Q: The target is dephospho-CoA kinase from an unclassified Bdellovibrionales bacterium.
Target sequence: MKWVGLTGGIATGKSTVAKLIRDLGLPVVDADHLAREVTKPGSVGLKKIVEEFGLSVLTPRGELDREKLGVEIFNNEQKRLRLENILHPLIRELRAVERRNLEKQGCELAFYDVPLLFEKNMDDEFDATILVYASQSEQRSRLRDRNGMAEEQIEARLRAQLSIDEKLKRADYVILNNGSLTQLKLNVQTVIGELSSS
Starting minibinder: MEEFFEFFFNYFKERGLGDEFKSVLEALRNSPTSDIEFEDLDVEPSYFQDEETFFMFLLMLDFLKAHKKEALDYFFN

Backbone model:
């Protein structure tokens, strides 16, 4: 199975590409899925959180009560660090489990959505990487027009990441998103076809 | 209560997610109920640095939902 890292930059449309990949029937694992799975009932994560913070962080049905966990950690940096230290290795392990499960299902191609793939130097963890690309001027336009973001905030967000052009030099494949949804869908299909034949 | 609001606001602001925090408040203000899920927000998952930051966002979302009236009074009044 090819394990493919999917990344982009702020406002490049990576979530739209992830949706288009799923519409083609291909699996995309993301942070939302993993964040929910790591603490579901019966998980090691939930057990460890209860051991650290007490039974008070459970709902009556035995699910994580996120409001109560927030109360436990909000004013205690040491507790926040302990929570992070519980979550980080379990999320990493859960990614490996999800990869193995997809392999056992006979999937030939699977994607992991990684917002800061290149910033965290995770590219060697994948068989290939895809960058969802939009020009920096398009990123600025989208942040301004869609989010109502002030120019100072736009610049601060862009500076917090590697530039899109720096990422472009490192990615194995590029999905251009400077145009219509119809063109983006075609670009996704092209890259998927290239990955399937290599 | 106000300490919780300040904590979550500063936590996400420091990570460049201040506008995503505000999107939750706007969604709560515009909804007659507190039945808002992440999928109902105008928030891109690509804005989150890692899974842990996203987990913290889910904690914040559920906290603000549980304390909607107080949160709206604090941030808008």
């Amino acid at each position: 199975m090819k394990w493919v890292g999917l990344t982009g930059g702020i406002a490049t449309g990576k979530s739209t590409v992830a949706k288009l990949i799923r519409d083609l029937g291909l699996p995309v694992v993301d942070a939302d899925h993993l964040a929910r799975e790591v603490t579901k009932p019966g998980s090691v994560g939930l057990k460890k959180i209860v051991e650290e913070f007490g039974l008070s962080v459970l709902t009556p049905r035995g699910e994580l009560d996120r409001e109560k966990l927030g109360v436990e950690i909000f004013n205690n940096e040491q507790k926040r660090l302990r929570l992070e230290n519980i979550l980080h290795p379990l999320i990493r392990e859960l990614r490996a489990v999800e990869r193995r499960n997809l392999e056992k299902q006979g999937c030939e191609l699977a994607f992991y959505d990684v917002p800061l793939l290149f910033e965290k130097n995770m590219d060697d963890e994948f068989d290939a990487t895809i960058l969802v690309y939009a020009s920096q001027s398009e990123q600025r336009s989208r942040l301004r027009d869609r989010n109502g973001m002030a120019e100072e905030q736009i610049e601060a967000r862009l500076r917090a990441q590697l530039s899109i052009d720096e990422k472009l030099k490192r990615a194995d494949y590029v999905i251009l998103n400077n145009g219509s949804l119809t063109q983006l869908k075609l670009n996704v299909q092209t890259v998927i076809g290239e990955l399937s034949s290599s | 209560m106000e300490e919780f609001f300040e904590f979550f606001f500063n936590y996400f602001k420091e990570r460049g997610l201040g506008d995503e925090f505000k999107s939750v408040l706007e969604a709560l203000r515009n909804s007659p109920t507190s039945d808002i899920e992440f999928e109902d927000l105008d928030v891109e998952p690509s804005y989150f640095q890692d899974e842990e930051t996203f987990f913290m966002f889910l904690l914040m979302l559920d906290f603000l939902k549980a304390h909607k009236k107080e949160a709206l009074d604090y941030f808008f009044n």

A: All structures and changes in binding here are computed, not measured.

Q: Suppose p.Glu52Gln, p.Leu58Met and p.Phe63Tyr enter the starting binder, our first parent. What happens to binding?

A: It is predicted to weaken sharply. In the parent, these helix 3 residues meet the target: Glu52 hydrogen-bonds to His88, Leu58 touches Arg66, and Phe63 touches Glu67. The variant has no reliable pose, and no single mutation can be blamed.

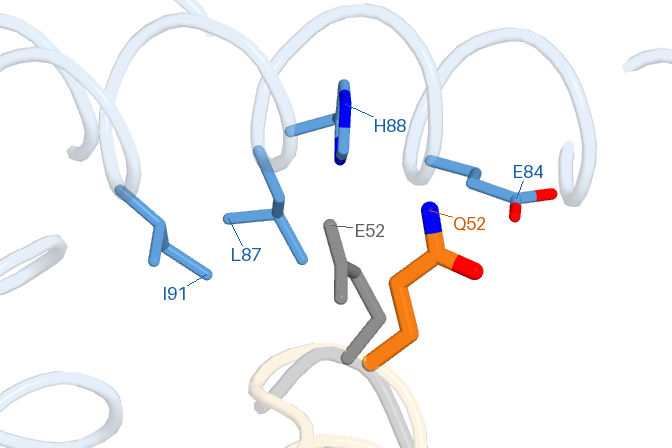
p.Glu52Gln overlaid on the parent's pose near target Glu84, Leu87, His88 and Ile91, with the old side chain gray, the new orange and target residues blue. Dashes in these pictures mark polar contacts in a single prediction; the text follows the consensus of the predictions, so the two can differ.

Q: With p.Asp19Asn, p.Asp50Ser and p.Asp62Glu, is the binder less sticky?

A: Yes, far less by prediction, with no dependable pose. The parent's Asp19 and Asp62 form salt bridges with target Arg157 and Arg66, while Asp50 grazes target Lys120. Removing one bridge's charge and lengthening the other's side chain could both contribute.

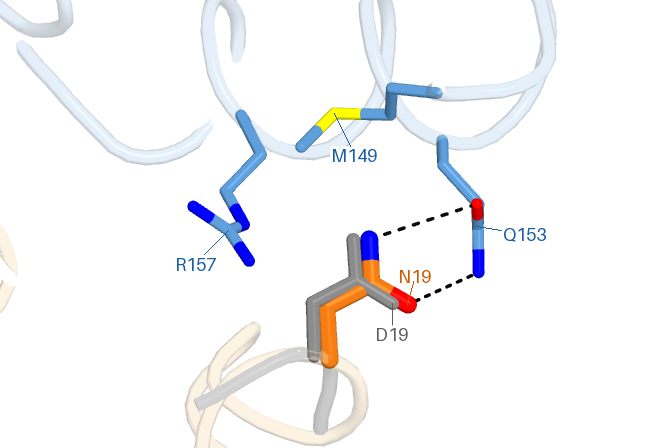
p.Asp19Asn near target Met149, Gln153 and Arg157.

Q: Do p.Glu3Met, p.Asp42Ile and p.Phe63Tyr strengthen or weaken the complex?

A: They weaken it in the model. Met3 keeps the contact with target Phe74, and Tyr63 reaches target Val71 as well as Glu67. However, loop position 42 loses its faint touch on target Arg146, and binder Glu44 loses its hydrogen bond to target Ser15.

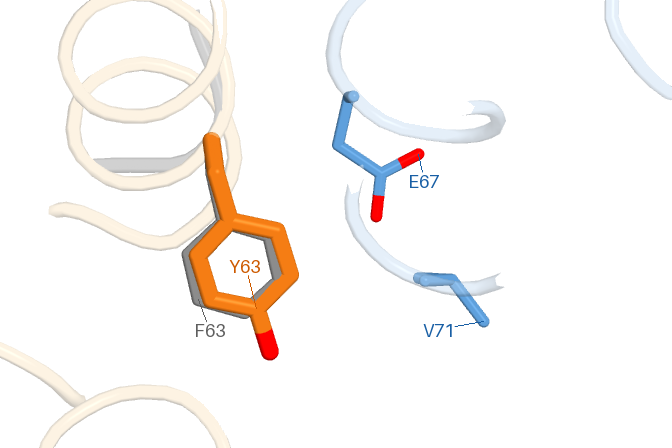
p.Phe63Tyr beside target Glu67 and Val71.

Q: Would p.Ser46Leu, p.Phe48Leu and p.Glu52Asp hurt the binder's grip?

A: Yes, a weaker grip is expected. In the loop, Leu46 settles against target Lys14, but position 48 loses its light contact with target Pro115. Asp52 still hydrogen-bonds to target His88, yet sits near target Glu84, which may repel it.

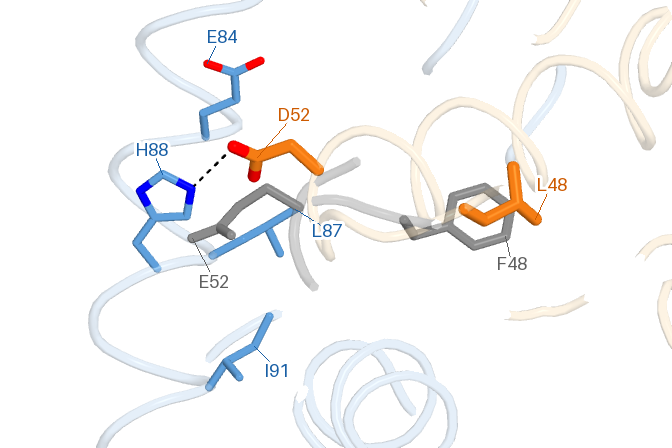
p.Glu52Asp and p.Phe48Leu, with target Glu84, Leu87, His88 and Ile91.

Q: Determine whether binding rises after p.Glu51Leu.

A: No, predicted binding falls steeply, leaving no trustworthy pose. Binder Glu51, in helix 3, lies against target Ala31, Leu34 and Ile91, forms a salt bridge with Arg95 and hydrogen-bonds to Tyr112. Leucine can make neither polar interaction, suggesting that this site needs the carboxylate.

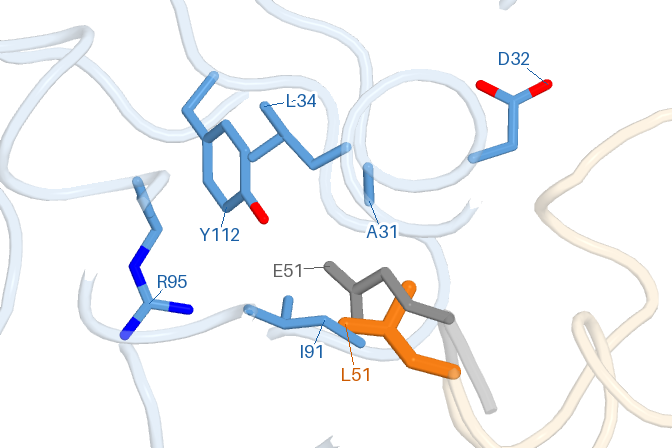
p.Glu51Leu among target Ala31, Leu34, Ile91, Arg95 and Tyr112.

Q: Suppose the binder carries p.Phe9Tyr. What follows?

A: Probably little change in predicted binding, and the parent stays. Neither ring at this helix 1 position makes lasting contact with the target, so the added hydroxyl apparently has nothing to offer the interface.

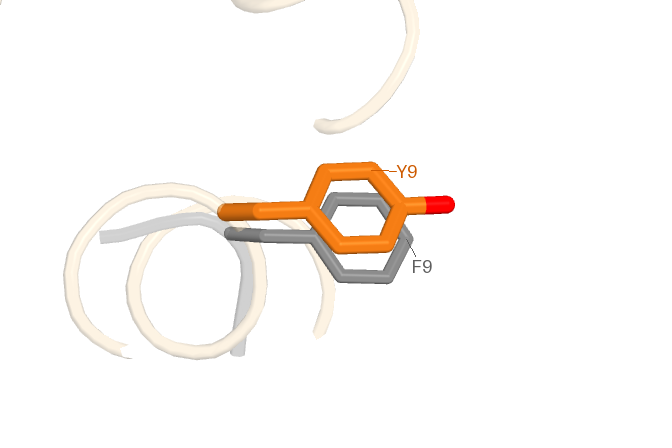
p.Phe9Tyr, with no target residue close enough to draw.

Q: Does p.Glu20Leu make the binder less sticky?

A: Yes, according to the prediction. Binder Glu20, in helix 2, forms a salt bridge with target Arg157, whereas uncharged leucine finds no steady partner. Losing that charge pair is the likely cost, though binder Phe54 also slips off target Ala31.

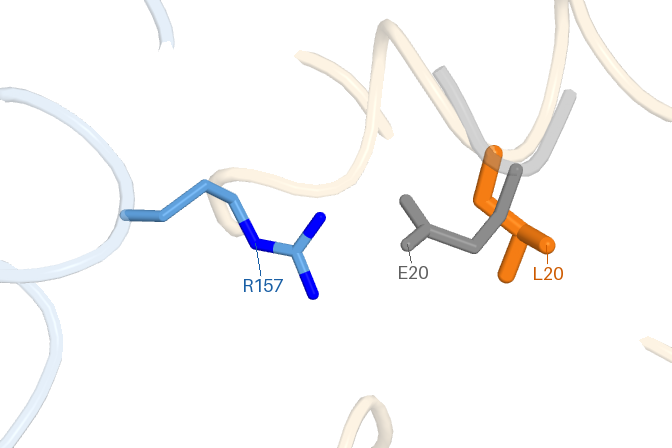
p.Glu20Leu beside target Arg157.

Q: Is the complex stronger or weaker with p.Glu3Phe, p.Leu17Trp and p.Asp50Gln?

A: Much weaker, as modelled. In the parent, Glu3 rests on target Phe74, while Leu17 and Asp50 only brush target Arg157 and Lys120. The variant cannot be placed confidently, and those modest contacts do not explain so large a loss.

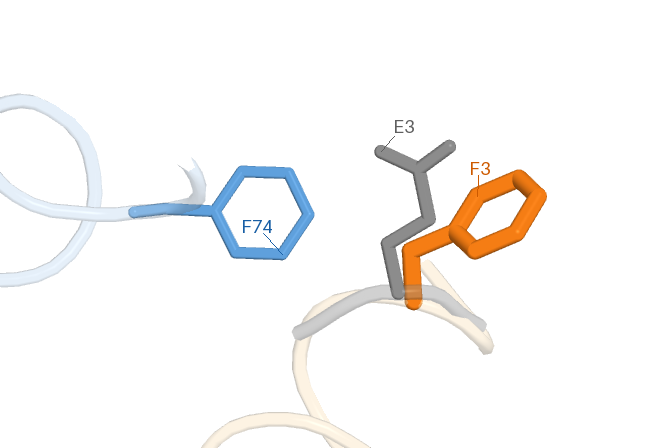
p.Glu3Phe beside target Phe74.

Q: Would the grip suffer with p.Glu3Tyr, p.Ser46Tyr and p.Phe48Asp?

A: Yes, it is predicted to loosen. Tyr3 stays on target Phe74, but Tyr46 gives up serine's light contacts with target Lys14 and Pro115, and Asp48 only skims the surface. Binder Glu39 loses its salt bridge to target Arg36, and binder Tyr47 leaves target Ile10, so the loop may be seated less well.

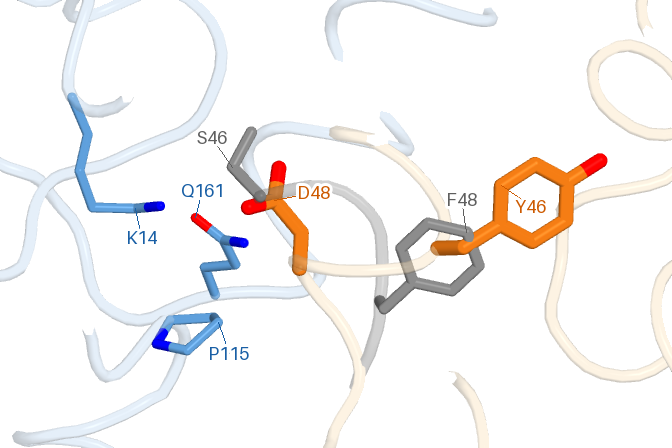
p.Ser46Tyr and p.Phe48Asp near target Lys14, Pro115 and Gln161, with the parent overlaid on the new pose.

Q: Does binding rise after p.Glu44Asp, p.Ser46Asp and p.Gln49Ala?

A: Yes, predicted binding rises, and this becomes the parent. Where serine made only glancing contact, Asp46 forms a salt bridge with target Lys14 and hydrogen-bonds to the backbone of target Lys14 and Ser15. Positions 44 and 49 lose their hydrogen bonds to target Ser15 and Lys120. A carboxylate suits a lysine flanked by backbone amides, making Asp46 a plausible contributor, but no trial isolates it.

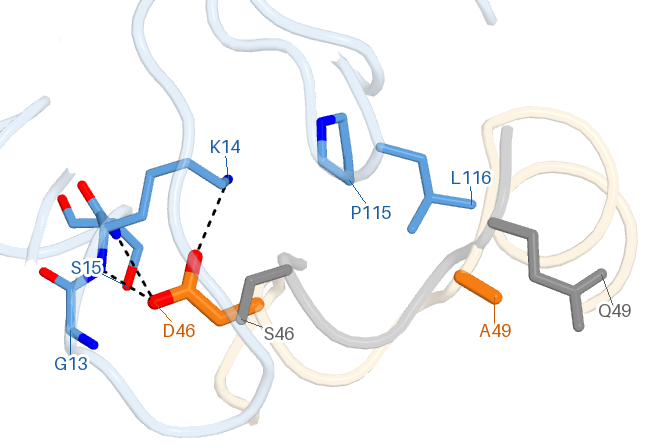
p.Ser46Asp and p.Gln49Ala near target Gly13, Lys14, Ser15, Pro115 and Leu116.

Q: Suppose p.Glu52Phe is introduced. How does binding respond?

A: It is expected to improve, and the mutation is carried forward. Glu52 hydrogen-bonds to target His88 but lies against acidic Glu84. Phenylalanine instead nestles against target Leu83, Glu84 and Leu87, and binder Ala49 gains a backbone hydrogen bond to target Lys120. Covering two leucines and removing an acid beside an acid probably outweigh the lost bond.

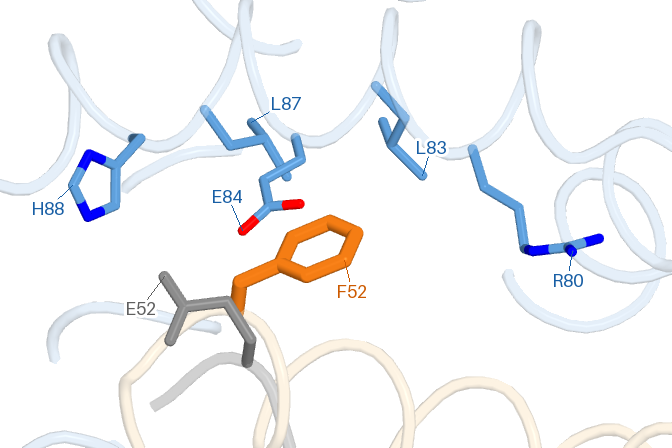
p.Glu52Phe among target Leu83, Glu84, Leu87 and His88.

Q: Is the p.Leu59Arg variant less sticky?

A: Yes, drastically so in the prediction, with no credible pose. Binder Leu59, in helix 3, fits against target Arg66 and Leu69. Arginine would bring a positive charge into a largely nonpolar contact beside another arginine, which likely explains the loss.

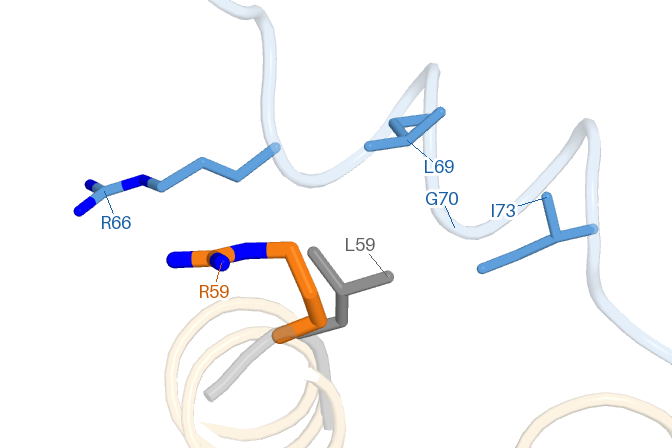
p.Leu59Arg near target Arg66, Leu69, Gly70 and Ile73.

Q: Does p.Phe63Ala strengthen or weaken the complex?

A: It strengthens the modelled complex, giving a new parent. Phe63 lies on target Glu67 and Val71, while alanine scarcely reaches Glu67. Binder Phe4 gains contact with target Gly70, although binder Glu3, Glu39 and Leu58 lose contacts with target Phe74, Arg36 and Arg66. Removing the ring may let the helices settle differently, but the contacts do not clearly explain the gain.

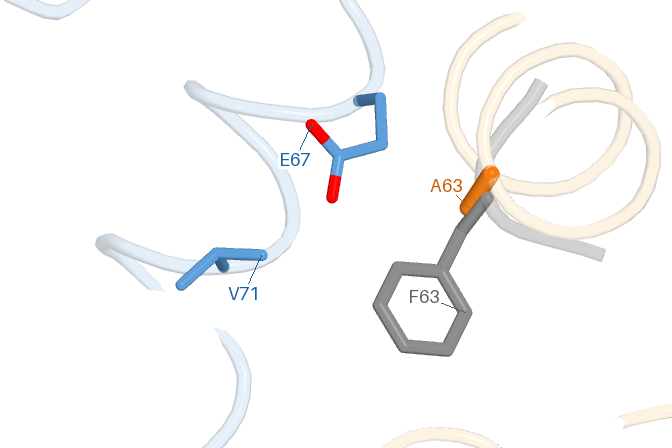
p.Phe63Ala beside target Glu67 and Val71.

Q: Would p.Asn30Asp hurt the grip?

A: No, predicted binding holds about steady, and the parent is kept. Neither residue at this helix 2 position engages the target consistently, so the new charge probably has no partner there.

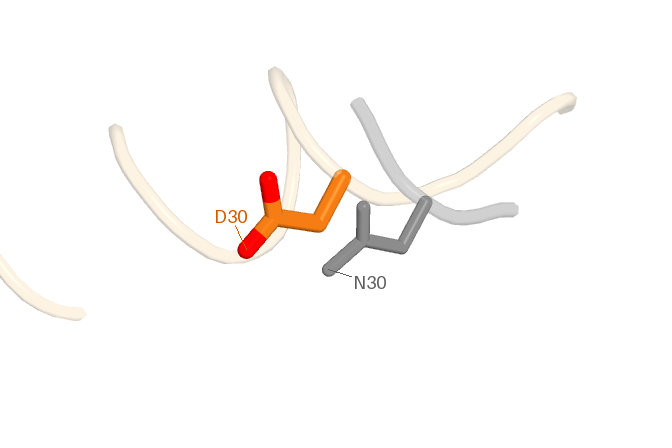
p.Asn30Asp, with no target residue near enough to show.

Q: Determine whether binding rises with p.Phe7Ile, p.Ser23Thr and p.Leu58Gly.

A: No, computed binding drops sharply. Ile7 keeps target Phe74 but trades Arg80 for Asn75, and binder Phe4 leaves target Gly70 and Phe74. Gly58 loses leucine's contact with target Arg36, while position 23 stays off the interface. Shifted aromatic packing and a helix-destabilizing glycine are both possible causes.

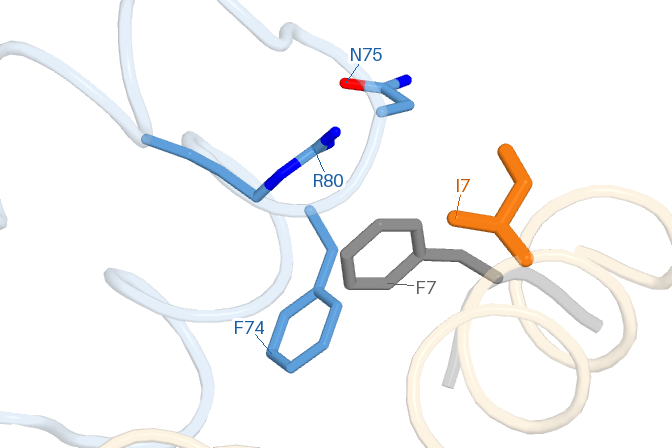
p.Phe7Ile near target Phe74, Asn75 and Arg80.

Q: Suppose p.Tyr47Trp is made. What happens?

A: Predicted binding hardly changes, so the parent stands. Tyrosine in this loop touches target Ile10, and tryptophan also reaches target Leu143 and Arg157. The larger ring evidently fits, but its extra contacts bring no clear benefit.

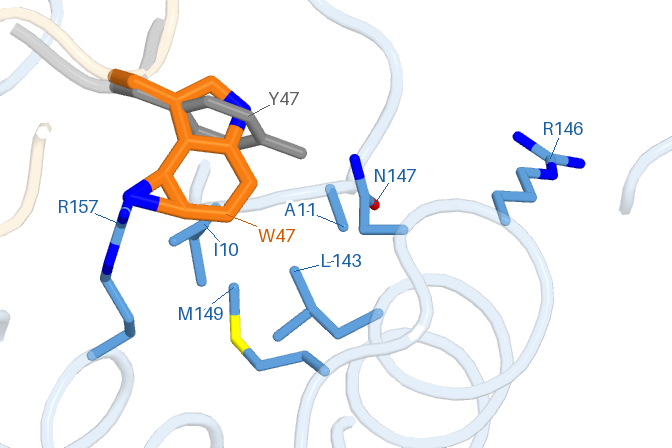
p.Tyr47Trp near target Ile10, Leu143 and Arg157.

Q: Does the binder lose stickiness with p.Glu3Asn?

A: No, it is predicted to be about as sticky, and the parent is retained. Both side chains only graze target Phe74 from helix 1, suggesting that the charge here matters little.

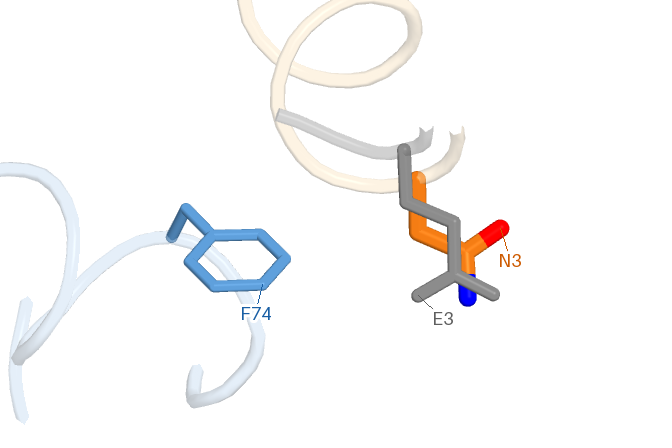
p.Glu3Asn beside target Phe74.

Q: Which design is best overall?

A: The one combining p.Glu44Asp, p.Ser46Asp, p.Gln49Ala, p.Glu52Phe and p.Phe63Ala. It is predicted to bind far better than the start, with a confidently modelled interface.
Final sequence: MEEFFEFFFNYFKERGLGDEFKSVLEALRNSPTSDIEFEDLDVDPDYFADEFTFFMFLLMLDALKAHKKEALDYFFN

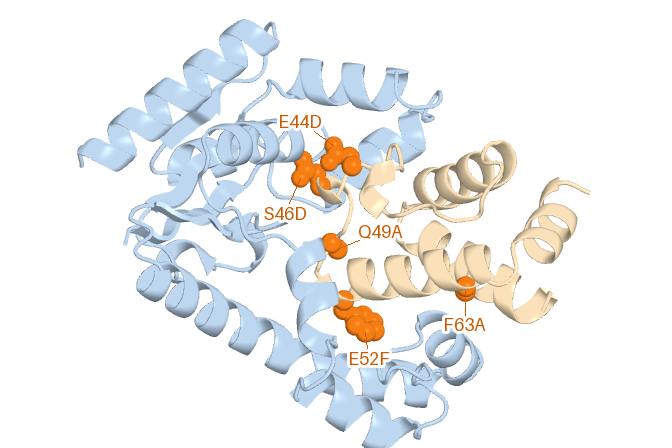
The final complex, with the target pale blue, the binder pale orange and side chains that differ from the start as orange spheres.

Q: What does this target want from a binder?

A: The predictions favor a largely nonpolar face on binder helix 3: Phe52 on target Leu83 and Leu87, Leu59 on target Leu69, and a small side chain at 63. Binder Phe54, Phe55 and Met56 extend that face, though no trial varies them. From helix 1, Phe4 and Phe7 cover target Phe74.

They also favor acids facing the target's positive residues. Single mutations support binder Glu51 with target Arg95 and Tyr112, and binder Glu20 with target Arg157. Binder Asp46 with target Lys14, and Asp62 with target Arg66, fit the pattern but change only alongside other mutations.

The predictions argue against replacing Glu20 or Glu51 with leucine, putting arginine at 59, or keeping an acid at 52 beside target Glu84. The single mutations at binder positions 3, 9, 30 and 47 make little predicted difference, and more contacts alone are no guide to a better design.